# A helical minibinder on a leucine-rich repeat surface

The starting design is a 65-residue minibinder that lays two helices across the loops of a leucine-rich repeat domain-containing protein from Acholeplasmataceae.

Target: MGLKYKATKDGITITGYDGKIIDLVIPDAIDGIPVVAIDDHAFKYCYSLKSIKFPNSITKIGNYAFFFCLDLEEIKLPMNLKSVGDYAFMNVSKVEYIVIPKSVEDVGVYSFAFHSIYGIMKKIFLERKRVPKGWKSWHFDNVFVYLKDRWEYDENGIPVVKWMNEEEAYSFLEENKRL

Starting binder: GKRKVSKKERGKFIMALMNKLVSSGLSKEDAIEILEEHDDELDKVESYEELVALVKRLVEEYKNR

A model of the two together, with the target as the first chain:
Amino acid sequence: MGLKYKATKDGITITGYDGKIIDLVIPDAIDGIPVVAIDDHAFKYCYSLKSIKFPNSITKIGNYAFFFCLDLEEIKLPMNLKSVGDYAFMNVSKVEYIVIPKSVEDVGVYSFAFHSIYGIMKKIFLERKRVPKGWKSWHFDNVFVYLKDRWEYDENGIPVVKWMNEEEAYSFLEENKRL
Amino acid sequence: GKRKVSKKERGKFIMALMNKLVSSGLSKEDAIEILEEHDDELDKVESYEELVALVKRLVEEYKNR
């Protein structure tokens, strides 16, 4: 396995991958030690990465961790994730939406920022009914943001907007810009 | 003393560099290669004035390619 990692007091931190990787399943544990974090820069500029599956033991995704992962098509953030670092998912350009679990407390600068040259605006679905204190508009650049009461999972687990069109969703983003 | 670049400003300049390279006629793919090629240089500059100068230099260097 080309997966790179280090052991810490808190568990295993993934630091990267040696060689080309397209579809990655990060294990729950390595040598019986839980995988708890993705390190800073771990998959920075990993152009070949199309899919990744996170174990629910991960609580932290580091700065630049998936910076410019241009082929990444889907992201399901782990349900116990606490923090996302600066620039962590900046320009994951093929991803159409990201659901942010209610467990997430800290989001870094430009973590979910997408340049307009990559096409249509992305959708961010919050599992919270309110934007957490301290979250600012520059964390979520060039996206539509939906609070939990404005969307639901369909029967296949895909988030879908309810009761509103895109114009109404955009107005919620503007209301939350200056927190 | 030189004005220190903030994290917000660094993100903004990364976006602006991409925008300027593509608007100068480069493909998205070529602009991304330039960004990666100069990543260490961009990351190490801590002065706002030096980052502005670096972005201008990169745009000028590559705009006719």

On binder helix 1, Lys7 pairs with target Asp86, while Ile14 and Met18 rest on target Phe67 and Phe68, respectively. Helix 2 covers target Tyr45, Tyr47 and Phe68, and its Asp39 pairs with target Lys44.

All structures and binding changes here are computed, not measured. Each trial modifies the current lead, the best design so far.

## The Asp86 and Tyr47 patches

Problem: Binder Lys7 forms a salt bridge with target Asp86 and lies against Val109, while binder Arg10 grazes target Tyr64 and Tyr87. What do K7I and R10G do?

Solution: Predicted binding is reduced, and no reliable pose emerges. Isoleucine cannot pair with an aspartate and glycine tends to loosen helices, so either could be responsible.

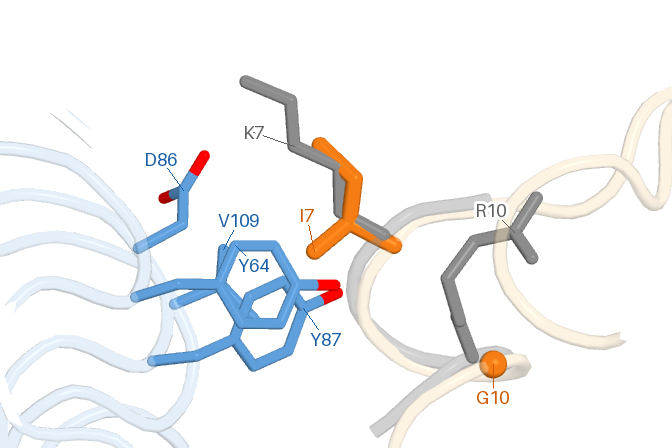
K7I and R10G overlaid on the earlier pose near target Tyr64, Asp86 and Tyr87, with old side chains gray, new ones orange and target residues blue. Dashes in these pictures mark polar contacts in a single prediction; the text follows the consensus of the predictions, so the two can differ.

Problem: Binder Ile32 sits against target Tyr47, Phe68 and Leu70. How does I32A fare?

Solution: Predicted binding is greatly improved, making this the current lead. Ala32 gives up Leu70 but keeps both aromatic contacts and adds a backbone hydrogen bond to Tyr47. The smaller side chain probably lets helix 2 settle closer.

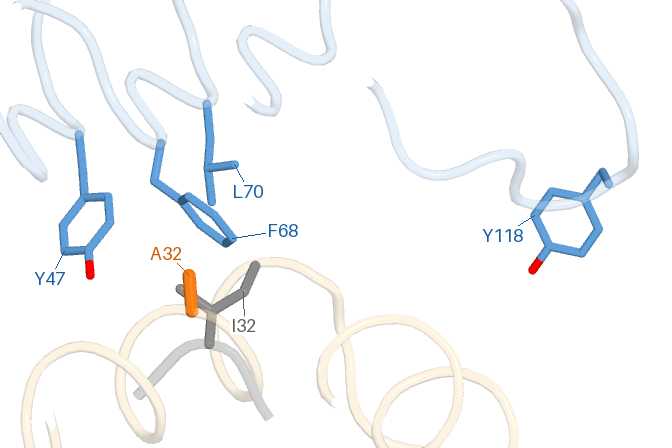
I32A beside target Tyr47, Phe68 and Leu70.

Problem: Binder Ala32 and Glu33 both touch target Tyr47. What happens with A32I and E33R?

Solution: The pair is predicted to be strongly deleterious. Ile32 regains target Leu70 but loses the backbone hydrogen bond, and Arg33 makes no lasting contact. Given the previous trial, bulk at position 32 is the likely cause.

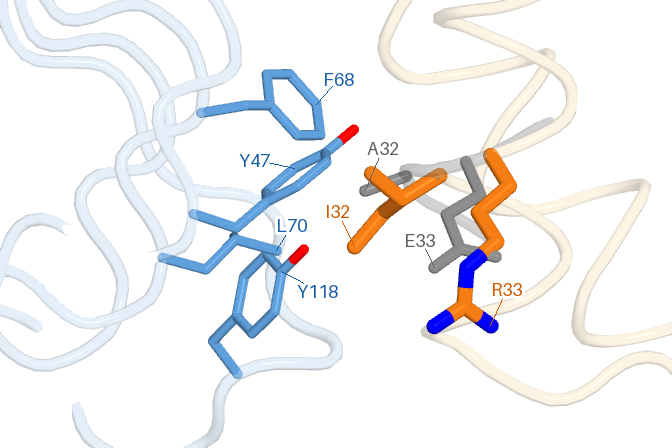
A32I and E33R near target Tyr47, Phe68 and Leu70.

Problem: Binder Lys7 reaches target Asp86 and Val109, and binder Glu33 leans on target Tyr47. What about K7N with E33D?

Solution: This variant underperforms by a wide margin in silico. Asn7 trades the salt bridge for a hydrogen bond and leaves Val109, while Asp33 only brushes Tyr47. Lost charge and shorter reach may both contribute.

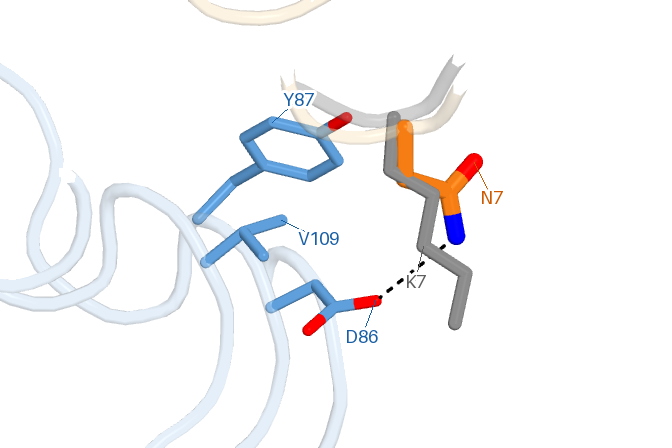
K7N beside target Asp86, Tyr87 and Val109.

## Around target Tyr110 and His115

Problem: Binder Lys12 skims target Tyr110, and binder Lys28 rests on target His115. What follows from K12Q and K28E?

Solution: Predicted binding is improved, and both substitutions are carried forward. Gln12 settles against Tyr110, while Glu28 touches target Leu70 and hydrogen-bonds to Ser93 and His115. A carboxylate plausibly suits these hydrogen-bond donors, though the trial cannot divide the credit.

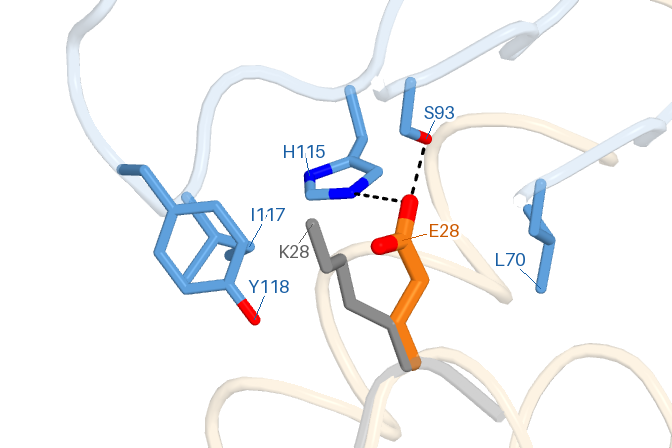
K28E among target Leu70, Ser93 and His115.

Problem: Binder Gln12 contacts target Tyr110, and binder Glu33 contacts target Tyr47. What is the effect of Q12W and E33W?

Solution: Predicted binding is essentially unchanged, so the current lead stays. Each tryptophan merely grazes its tyrosine, suggesting that the large rings find little surface to bury.

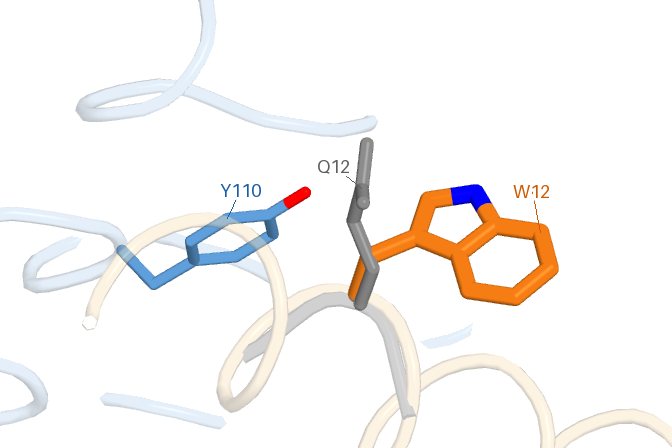
Q12W beside target Tyr110.

## The salt bridges at either end

Problem: Binder Lys7 pairs with target Asp86, and Ile14 covers target Phe67, Phe68 and Met90. On helix 2, Glu29 brushes target Leu70, while Glu36 touches target Tyr45 and hydrogen-bonds to Tyr47. How do K7R, I14V, E29D and E36R fare together?

Solution: They are predicted to be deleterious. Arg7 and Asp29 preserve the earlier contacts, but Val14 loses Phe67 and Arg36 loses Tyr47. Those losses are the likelier causes, although neither is isolated.

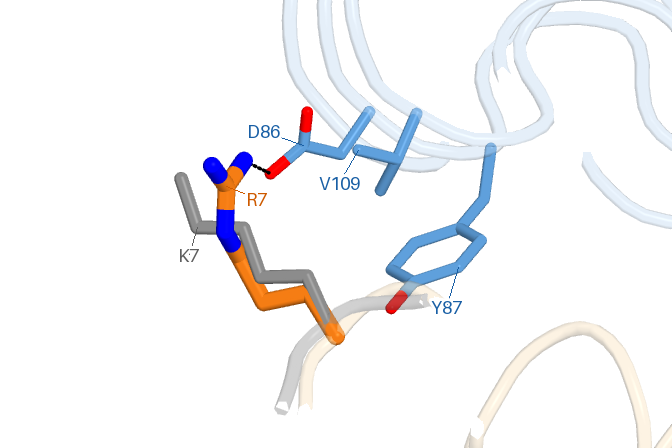
K7R beside target Asp86, Tyr87 and Val109.

Problem: Binder Lys20 has no persistent target contact, while Asp39 pairs with target Lys44 and hydrogen-bonds to Tyr45. What do K20L and D39E bring?

Solution: The variant outperforms in silico and becomes the current lead. Glu39 keeps the same partners, Leu20 stays off the target, and binder Leu35 gains target Phe67. The contacts explain little, though glutamate's greater helix propensity over aspartate may help.

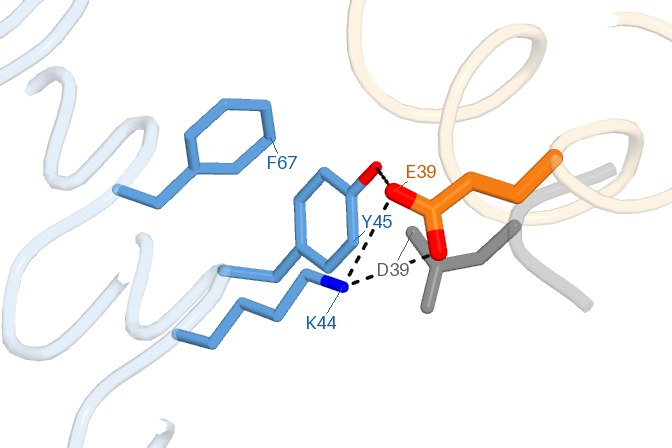
D39E with target Lys44, Tyr45 and Phe67.

## Helix 1 over target Met90

Problem: Binder Met15 lies against target Met90, His115 and Phe140. How does M15Q compare?

Solution: It is predicted to be neutral and is not adopted here. Gln15 keeps Met90 and His115, loses Phe140, and hydrogen-bonds to target Asn91, Asp141 and the Phe114 backbone. These bonds may just offset the lost hydrophobic contact and the cost of taking an amide out of water.

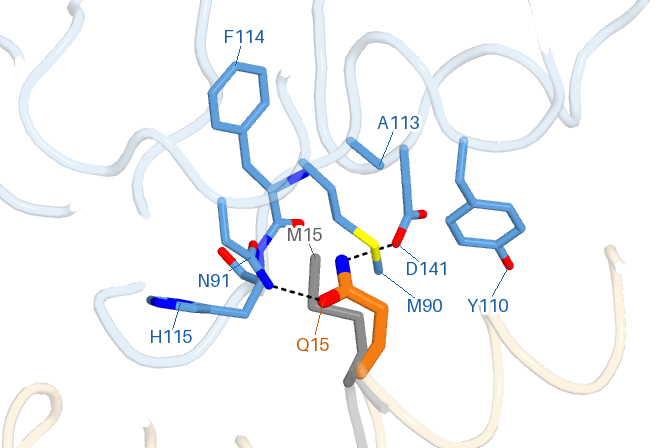
M15Q among target Met90, Asn91, Phe114, His115 and Asp141.

Problem: Binder Ile14 nestles against target Phe67, Phe68 and Met90. What does I14M do?

Solution: Predicted binding is sharply reduced. Met14 picks up target Tyr87 but leaves Phe68. Branched isoleucine seems shaped to span both phenylalanines, which neither flexible methionine nor the shorter valine manages.

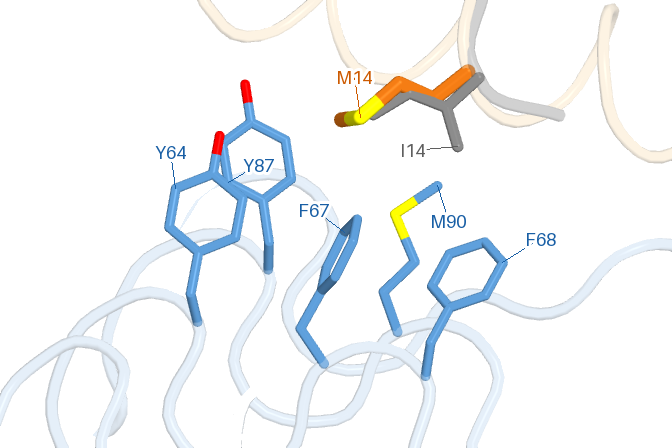
I14M near target Phe67, Phe68, Tyr87 and Met90.

## The aromatic patch and its flanks

Problem: Binder Ala32 sits on target Tyr47 and Phe68. What is the result of A32R?

Solution: The substitution is predicted to be highly deleterious, and the binder cannot be placed with confidence. Arginine, like isoleucine, is probably too large for this close approach.

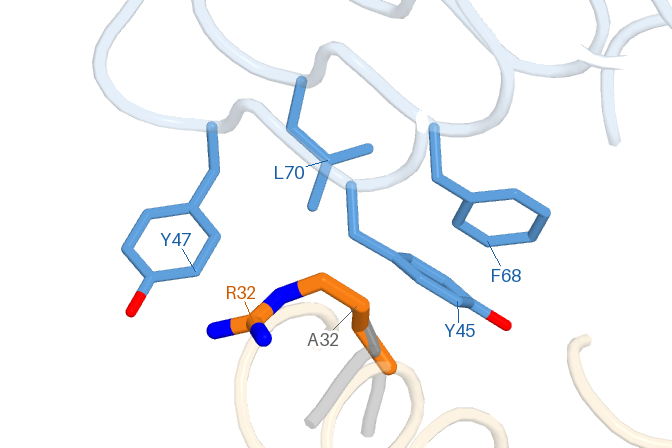
A32R near target Tyr45, Tyr47, Phe68 and Leu70.

Problem: Binder Lys7 and Glu39 form salt bridges with target Asp86 and Lys44. Binder Gln12 touches target Tyr110, and Leu35 meets target Tyr45, Phe67 and Phe68. What happens with K7Y, Q12D, L35M and E39L?

Solution: Predicted binding is greatly reduced, with no dependable pose. Removing the charge pairs at both ends is a plausible cause, but the individual effects cannot be separated.

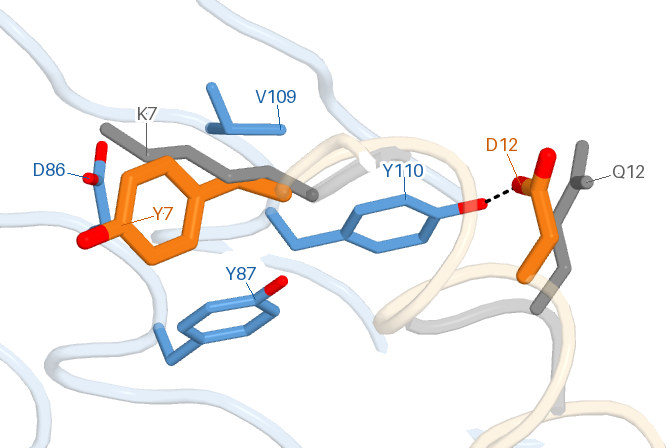
K7Y and Q12D near target Asp86, Tyr87, Val109 and Tyr110.

Problem: Binder Glu33 rests on target Tyr47, and binder Leu35 on target Tyr45, Phe67 and Phe68. How do E33N and L35R perform?

Solution: They underperform severely in silico, leaving the pose uncertain. Pushing a charged arginine into leucine's hydrophobic seat is the likelier problem, though E33N may contribute.

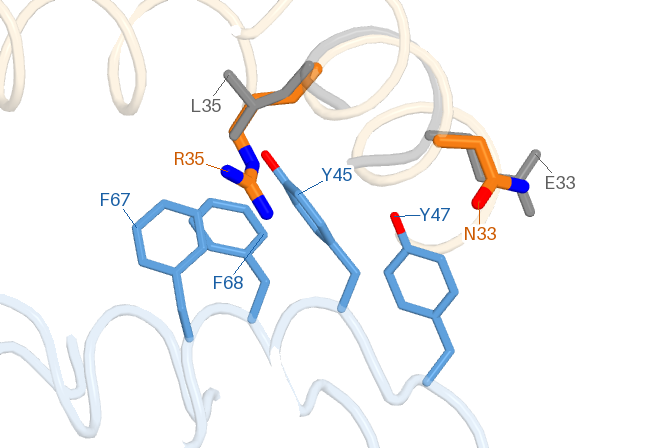
L35R and E33N overlaid on the earlier pose near target Tyr45, Tyr47, Phe67 and Phe68.

## The His115 loop and the tyrosine edge

Problem: Binder Met15 touches target Met90, His115 and Phe140, and binder Val22 touches target Ile117. Ala53 and Tyr62, on binder helix 3, make no sustained target contact. What comes of M15Q, V22H, A53K and Y62F?

Solution: The combination is predicted to be beneficial and becomes the current lead. Gln15 again hydrogen-bonds to target Asn91, Asp141 and the Phe114 backbone. His22 keeps Ile117, while Lys53 and Phe62 stay off the target. Since M15Q alone is neutral, the gain presumably needs at least one companion substitution, but the contacts do not show which.

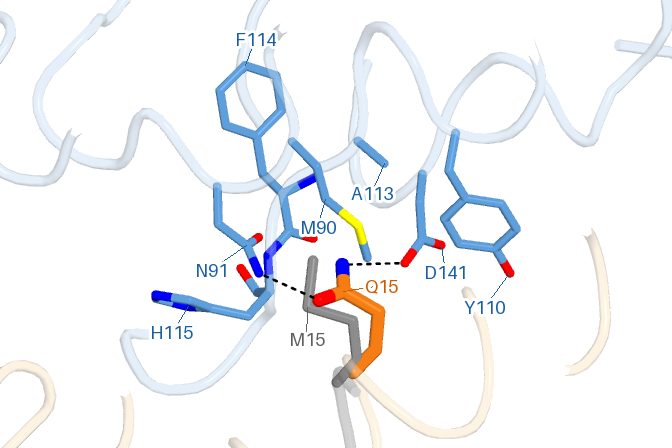
M15Q with target Met90, Asn91, Phe114, His115 and Asp141.

Problem: Binder Glu28 now hydrogen-bonds to target Ser93, His115 and Tyr118. Binder Glu36 lies on target Tyr45 and hydrogen-bonds to Tyr47. What do E28Q and E36I do?

Solution: Predicted binding is much reduced. Gln28 keeps its bond to Ser93 but loses those to His115 and Tyr118, and Ile36 touches only Tyr45. The lost hydrogen bonding at either site could account for the drop.

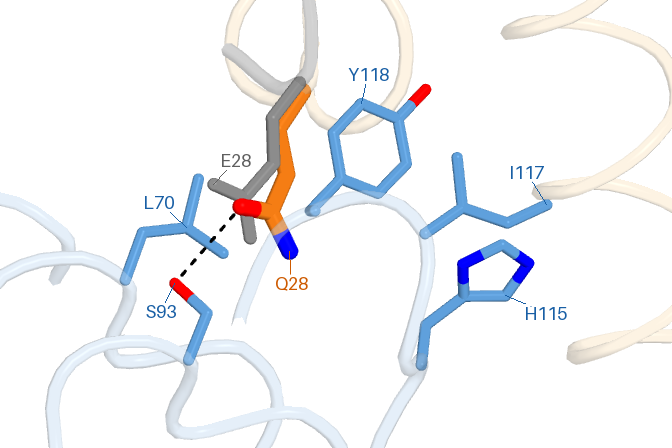
E28Q among target Ser93, His115 and Tyr118.

Problem: Binder Glu28 engages target Ser93, His115 and Tyr118, while binder Glu39 engages target Lys44 and Tyr45. What about E28R with E39Q?

Solution: This pair underperforms heavily in silico. Arg28 loses the hydrogen bonds and brings a positive charge near target Lys94. Gln39 still bonds to Tyr45 but forfeits the salt bridge. Both sites probably prefer an acid because of the nearby lysines.

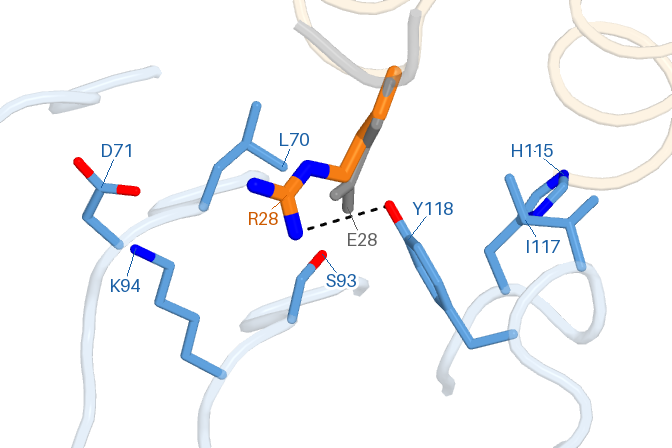
E28R near target Ser93, Lys94, His115 and Tyr118.

Problem: Binder Glu36 touches target Tyr45 and hydrogen-bonds to Tyr47. What does E36I do alone?

Solution: It is predicted to be strongly deleterious. Ile36 contacts both rings but cannot make the hydrogen bond, and binder Glu28 loses target Tyr118. Hydrophobic contact apparently does not replace the polar interaction. E36I could therefore explain the earlier drop with E28Q, leaving that substitution's own effect unknown.

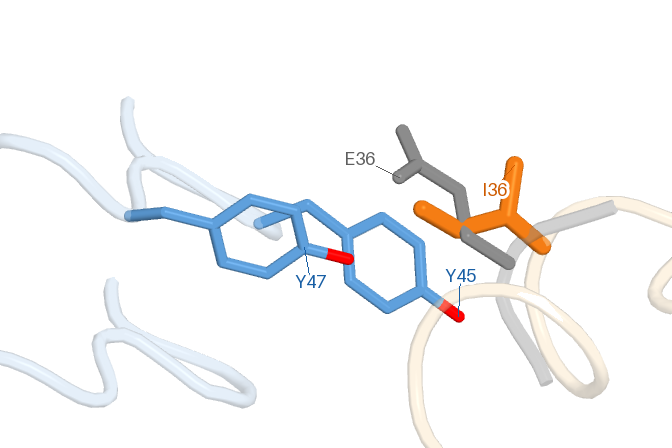
E36I beside target Tyr45 and Tyr47.

Problem: Binder Gln15 rests on target Met90 and His115 and bonds to Asn91, Asp141 and the Phe114 backbone. How does Q15G fare?

Solution: Predicted binding is steeply reduced. Gly15 loses those bonds and scarcely reaches Met90 or His115, while binder Glu28 loses its bonds to target His115 and Tyr118. Because methionine and glutamine perform alike, filling this space may matter more than polarity. Glycine may also destabilize the helix.

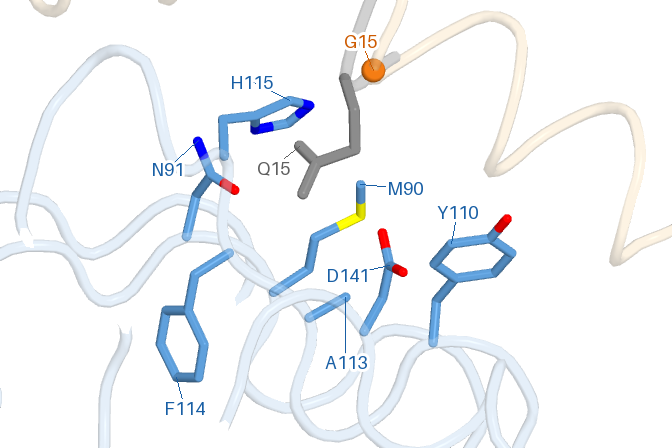
Q15G among target Met90, Asn91, Phe114, His115 and Asp141.

## The whole interface

The best design carries K12Q, M15Q, K20L, V22H, K28E, I32A, D39E, A53K and Y62F. Its predicted binding is greatly improved over the start, and its interface is modelled with confidence.

Final binder: GKRKVSKKERGQFIQALMNLLHSSGLSEEDAAEILEEHEDELDKVESYEELVKLVKRLVEEFKNR

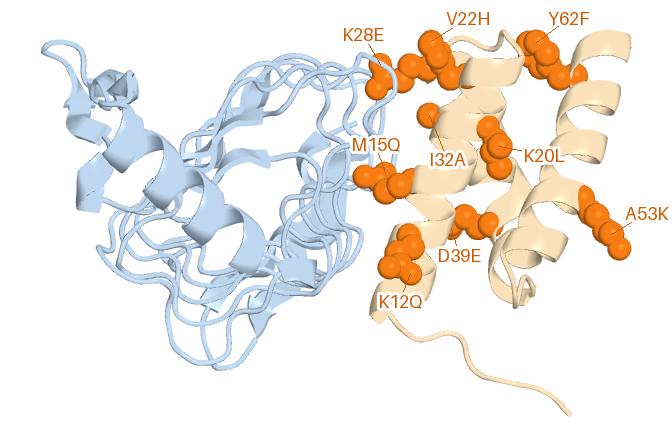
The final complex, with the target pale blue, the binder pale orange and side chains that differ from the start as orange spheres.

The predictions favor a closely fitted hydrophobic center. Binder position 32 does best with a small alanine against target Tyr47 and Phe68, and position 14 with isoleucine across target Phe67 and Phe68. Binder position 15 wants a side chain that reaches target Met90 and His115, either methionine or glutamine. Beside this center, binder Glu36 supplies a hydrogen bond to target Tyr47. Single substitutions support each of these preferences.

Combined substitutions point, less firmly, to binder Leu35 among the aromatic rings and to complementary charges around them. That means a positive residue at binder position 7 for target Asp86, an acid at 39 for target Lys44, and glutamate at 28 for target Ser93, His115 and Tyr118.

On the binder, the predictions argue against bulk at 32, methionine at 14, glycine at 15 and isoleucine at 36, and probably against arginine at 28 or 35 and giving up either salt bridge.